# Nanobody swaps against a Streptomyces bulb-type lectin domain

A tryptophan beside an acidic loop is the landmark of this site on a bulb-type lectin domain-containing protein from Streptomyces. The structures and outcomes here came from computational prediction rather than measurement, and real binding may differ.

Target sequence: MTSKPKGKLMRTLMVGAAVLASLTLTTSAHAAAGSDHLNAGEALYPGQSISNETASGLTTLTMQDNGDLVLQASDGRVCWHSNTTTGFYAIYQSDDNFVVYDQGNHPVWASGTQGDGGDTTNVNMYGQVWVGEDEITGGYCVQ

Starting nanobody: DVQLQASGGGSVQAGGSLRLSCVASQNVSSFLSAGWYRQVPGSQRERVALINPYFIRYAGSVEGRFTISRDNAKNSIYLQMNNLKPEDSAVYYCRARTRQVYWGQGTQVTVSS

Numbering is sequential along each chain, with no antibody scheme. At the start, the binder's Y54 and F55 lay against target W130, while its R47, R57 and R95 paired with the target's acidic residues. Each candidate was made from the baseline, the best design so far, and compared with it.

## R57F

Binder R57, in CDR2, lay against target E133 and formed a salt bridge with it. The phenylalanine candidate ranked worse and had no reliable pose. An uncharged ring probably could not replace that pairing.

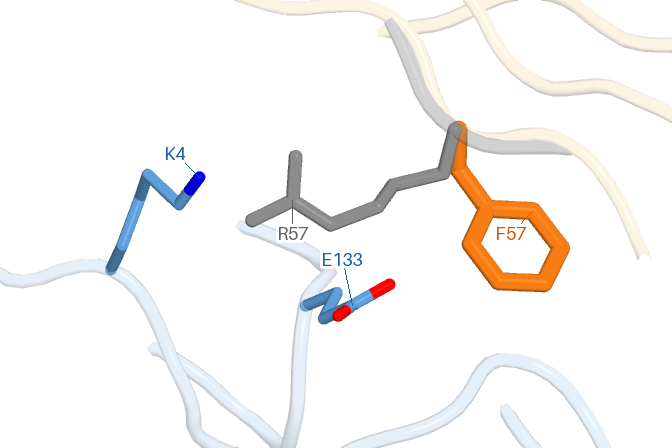
R57F near target K4 and E133, overlaid on the earlier pose, with the old side chain gray, the new one orange and target residues blue. Dashes in these pictures mark polar contacts in a single prediction; the text follows the consensus of the predictions, so the two can differ.

## Y54R and Q100N

Y54 in CDR2 rested on target W130, while Q100 in CDR3 had no lasting contact. Predicted binding was weaker, and the pose became uncertain. Losing the ring contact may have hurt, though the two swaps were not separated.

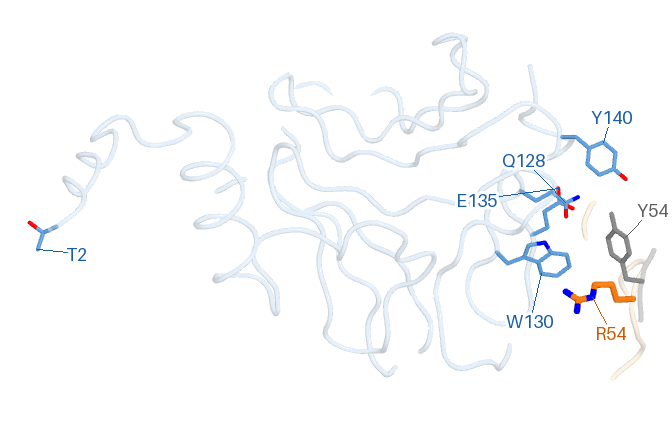
Y54R near target Q128, W130, E135 and Y140.

## L50N and R57K

In CDR2, L50 grazed target E133 and D134, and R57 paired with E133. This candidate was predicted to bind more tightly and became the baseline. K57 kept the salt bridge, and N50 only brushed D134. A polar amide may suit these acidic surroundings better than leucine, but either swap could have been responsible.

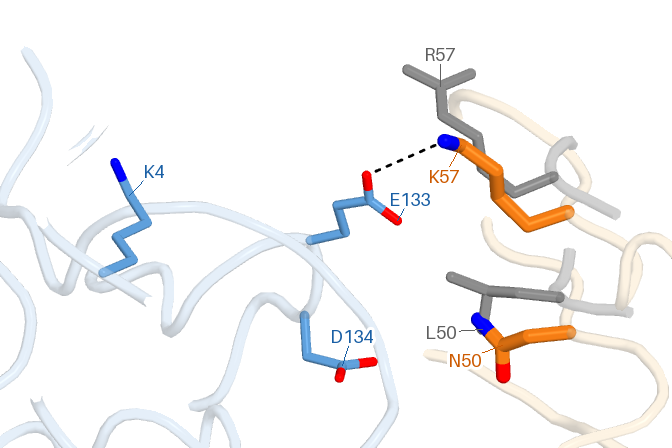
R57K and L50N near target K4, E133 and D134.

## K57Y

Tyrosine replaced the lysine paired with target E133. The candidate ranked far worse, with no dependable pose. A hydroxyl on a bulky ring was apparently no substitute for a positive charge.

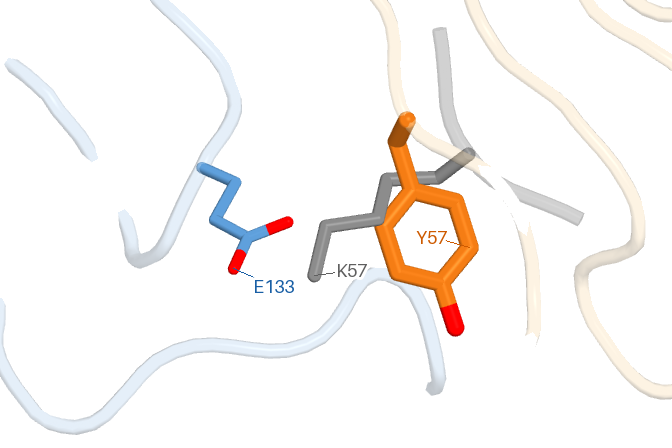
K57Y beside target E133.

## F55L

F55 in CDR2 sat against target W130 and E133. With leucine there, the nanobody was expected to be a much weaker binder and could not be placed reliably. Leucine is hydrophobic too, so the broad, flat ring may be what mattered.

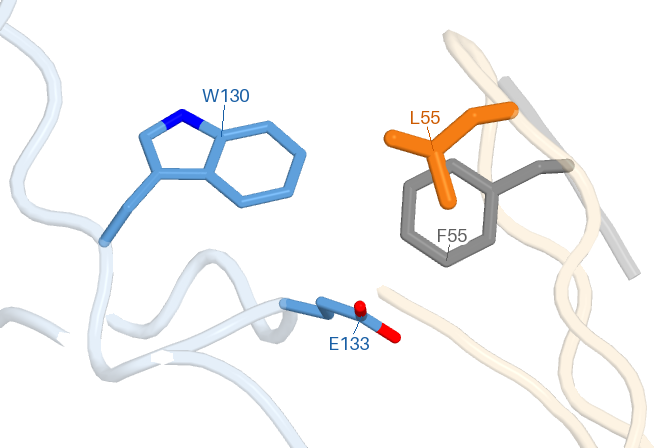
F55L beside target W130 and E133.

## R97Q

R97 in CDR3 hydrogen-bonded to the backbone of target S111 and G112 and lay along I136. Glutamine ranked far worse and left the pose unresolved. Being shorter and neutral, it probably could not reach the backbone while also covering the isoleucine.

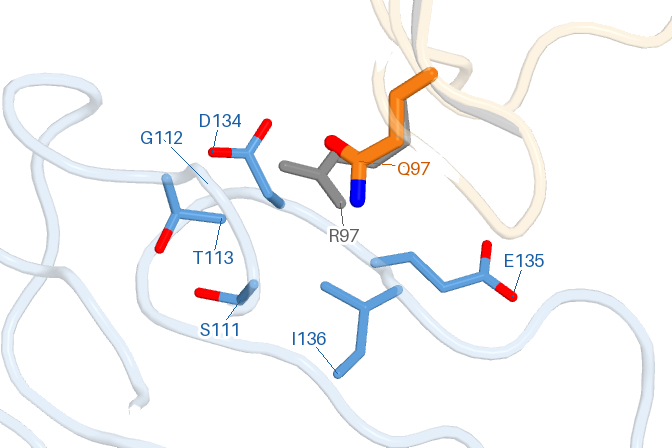
R97Q overlaid on the earlier pose, near target S111, G112 and I136.

## Y54L and F55Y

Both original rings touched target W130, and F55 also met E133. The double swap was predicted to bind more weakly, and no clear pose emerged. The lost ring at 54, the added hydroxyl at 55 or both could have been at fault.

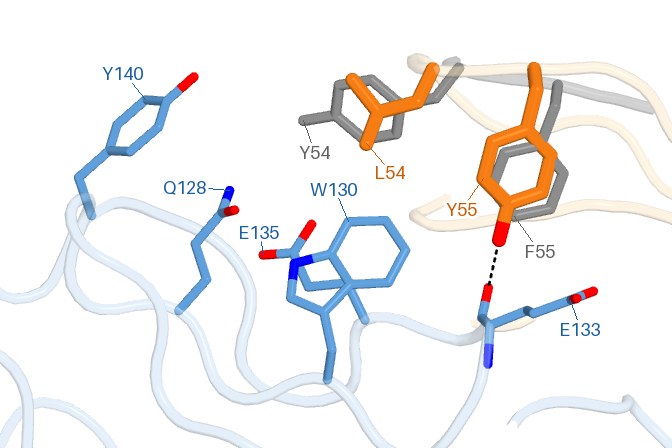
F55Y and Y54L near target Q128, W130 and E133.

## L32I

L32 in CDR1 nestled against target E135, I136 and G138. Isoleucine ranked better and was carried forward. It touched T137 in place of I136, so its earlier branch point may have fitted this loop differently.

Elsewhere, binder Y37 settled against target D116, and R47 gained a salt bridge to D134 while losing its bond to the D116 backbone. Binder F55 lost contact with target E133, and R99 lost a bond to the backbone of target C79.

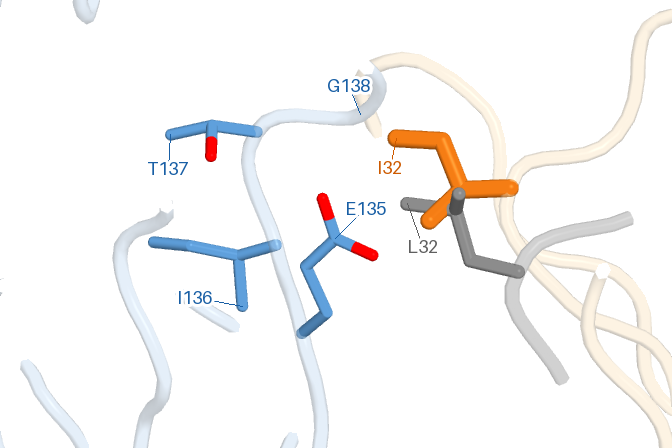
L32I beside target E135, I136, T137 and G138.

## I32L and Y54L

I32 touched target E135, T137 and G138, and Y54 now hydrogen-bonded to target Q128. Leucine at both positions ranked far worse, without a trustworthy pose. This undid the previous gain and removed the tyrosine's hydroxyl, and both probably contributed.

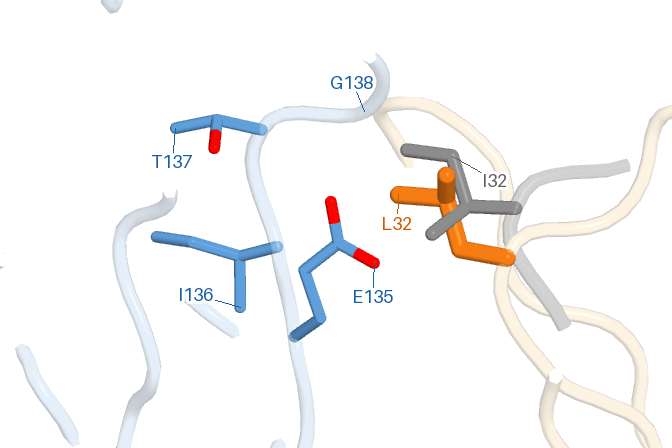
I32L beside target E135, I136, T137 and G138.

## R95K

R95 in CDR3 formed salt bridges with target D116 and D134. The lysine candidate was expected to be a stronger binder and took over as the baseline. K95 kept D116, gave up D134 and bonded to the target's G112 backbone, while binder R47 regained its bond to the D116 backbone. The smaller charged tip may have fitted more easily here.

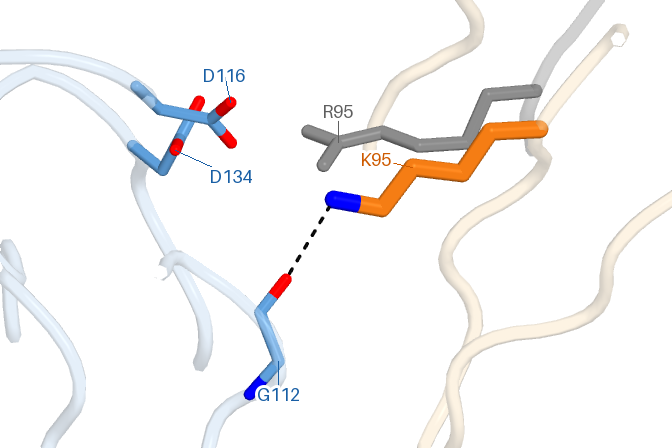
R95K among target G112, D116 and D134.

## Y54R

Y54 was bonded to target Q128 and resting on W130. Arginine alone ranked worse. It instead formed a salt bridge with target E135 and lay against Y140. Binder I32 picked up target I136, and R47 lost its D116 backbone bond. The new contacts apparently did not make up for those lost.

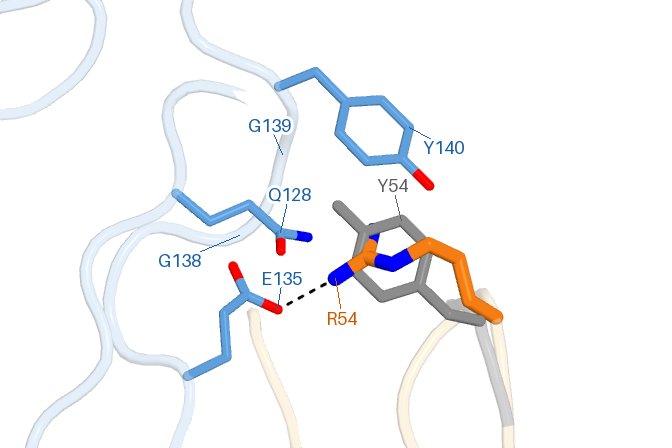
Y54R near target Q128, E135 and Y140, with the old binder overlaid on the new pose.

## Y54R and K57R

These swaps replaced the tyrosine touching target Q128 and W130 and the lysine paired with E133. Predicted binding was far weaker. R54 again met E135 and Y140, but R57 only hydrogen-bonded to the E133 backbone. Losing that salt bridge along with the ring contact may explain the larger drop.

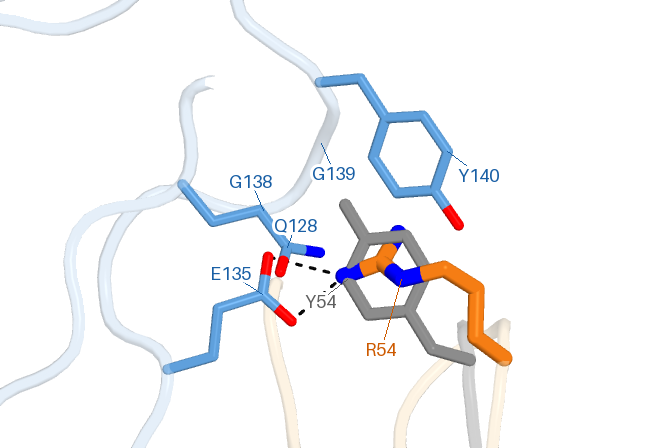
Y54R near target Q128, E135 and Y140, with the old binder overlaid on the new pose.

## K57R and Q100N

K57 paired with target E133, and Q100 had no stable partner. This candidate ranked about the same, so the baseline stayed. R57 lay against E133 and kept the salt bridge, while N100 remained free. Either positive side chain seemed adequate as long as the pairing survived.

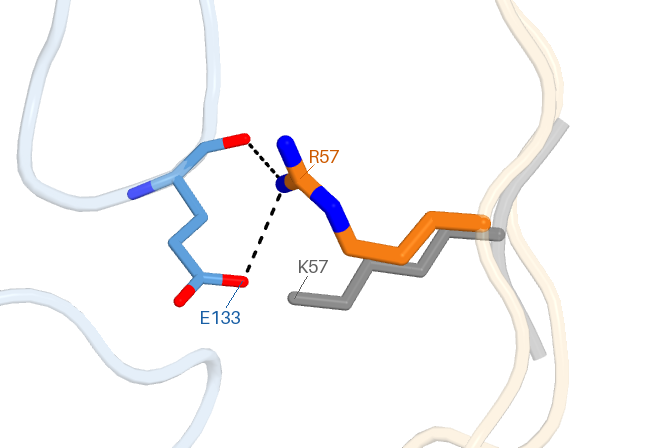
K57R beside target E133.

## N50L

N50 made only glancing contact with target D134. Restoring leucine gave a candidate expected to be a weaker binder. L50 skimmed E133 and D134, contacts too faint to explain much. The reversal did show that asparagine helped in this baseline, perhaps because a polar group sits more comfortably near carboxylates.

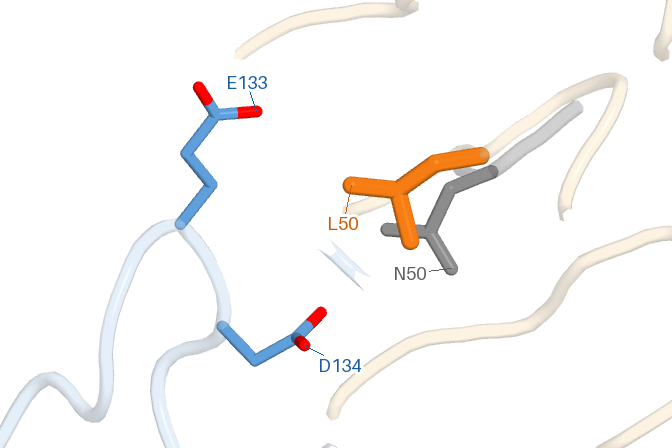
N50L near target E133 and D134.

## A34S

A34 in CDR1 had no persistent contact with the target. Serine ranked worse. It made no steady contact either, so the interface offered no explanation.

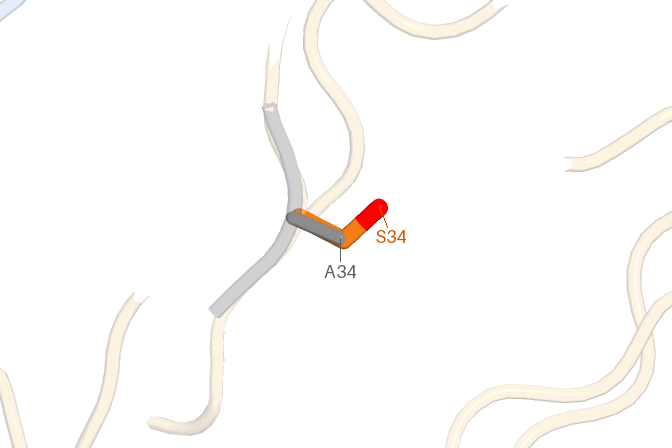
A34S, with no target residue close enough to draw.

## R97S

R97 bonded to the backbone of target S111 and covered I136. With serine, the nanobody was predicted to bind far more weakly and had no settled pose. As with glutamine, the loss of length and charge was the likely cause.

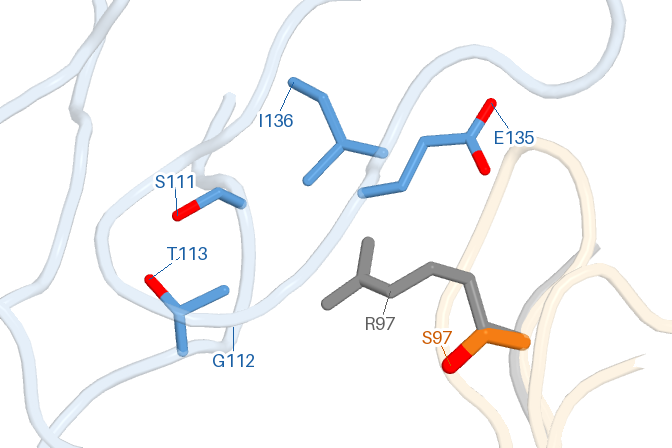
R97S overlaid on the earlier pose, near target S111, G112 and I136.

## K57Q

Glutamine replaced the lysine that formed the salt bridge to target E133. It ranked far worse. Q57 hardly reached E133, and binder R47 lost its D116 backbone bond. Together with both aromatic swaps, this suggested that the position needed charge, and polarity alone was not enough.

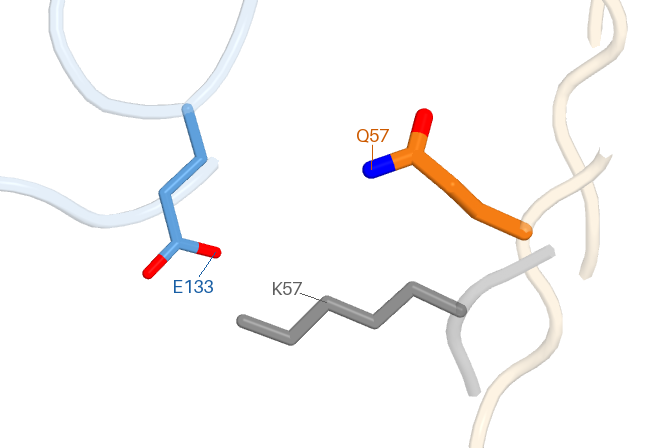
K57Q beside target E133.

## Y54R and Q100N

This pair was now applied to the current baseline, where Y54 touched target Q128 and W130 and Q100 had no steady contact. The ranking was essentially unchanged, and the swaps were not kept.

R54 met target E135 and Y140, N100 brushed target W109, and binder R99 settled against target H81 and S82. As with Y54R alone, I32 gained I136 and R47 lost its D116 backbone bond. The extra CDR3 contacts may have offset the cost of R54.

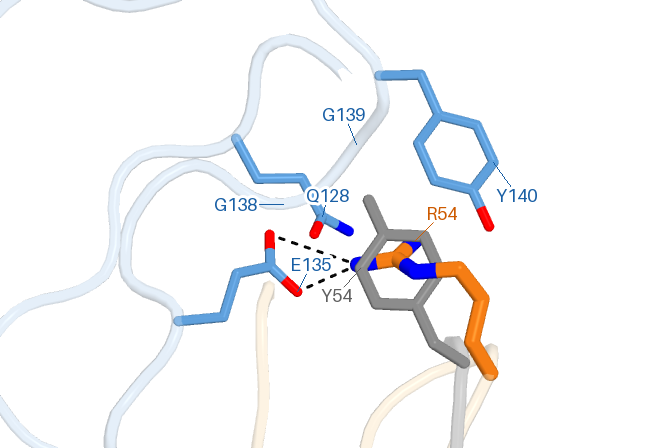
Y54R near target Q128, E135 and Y140, with the old binder overlaid on the new pose.

## What this target wants from a binder

The best design carried L32I, L50N, R57K and R95K. It ranked far better than the start and had a confidently predicted interface.

Final sequence: DVQLQASGGGSVQAGGSLRLSCVASQNVSSFISAGWYRQVPGSQRERVANINPYFIKYAGSVEGRFTISRDNAKNSIYLQMNNLKPEDSAVYYCKARTRQVYWGQGTQVTVSS

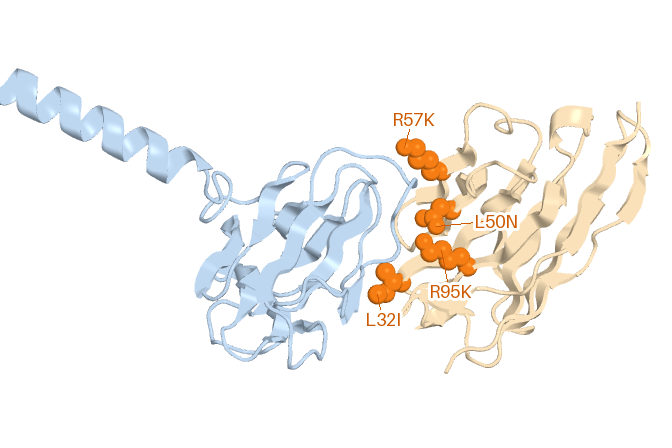
The final complex, with the target pale blue, the binder pale orange and side chains that differ from the start as orange spheres.

The predictions favor positive charges facing the target's acidic residues: lysine or arginine at binder position 57 for E133, and lysine at 95 for D116 and the G112 backbone. Arginine is favored at 97, where it spans the target's S111 backbone and I136. Framework residues Y37 and R47 also held D116, with R47 reaching D134, though neither was varied.

Against target W130, the predictions favor the binder's aromatic pair, F55 and Y54, with the tyrosine also bonding to Q128. They prefer isoleucine to leucine at 32, beside target E135 and G138, and asparagine to leucine at 50, near D134.

The swaps to avoid, on these predictions, are neutral residues at 57, shorter neutral ones at 97, leucine at 55 and serine at 34. Extra positive charge did not help everywhere: R54 found a salt bridge, yet no candidate carrying it ranked above its baseline.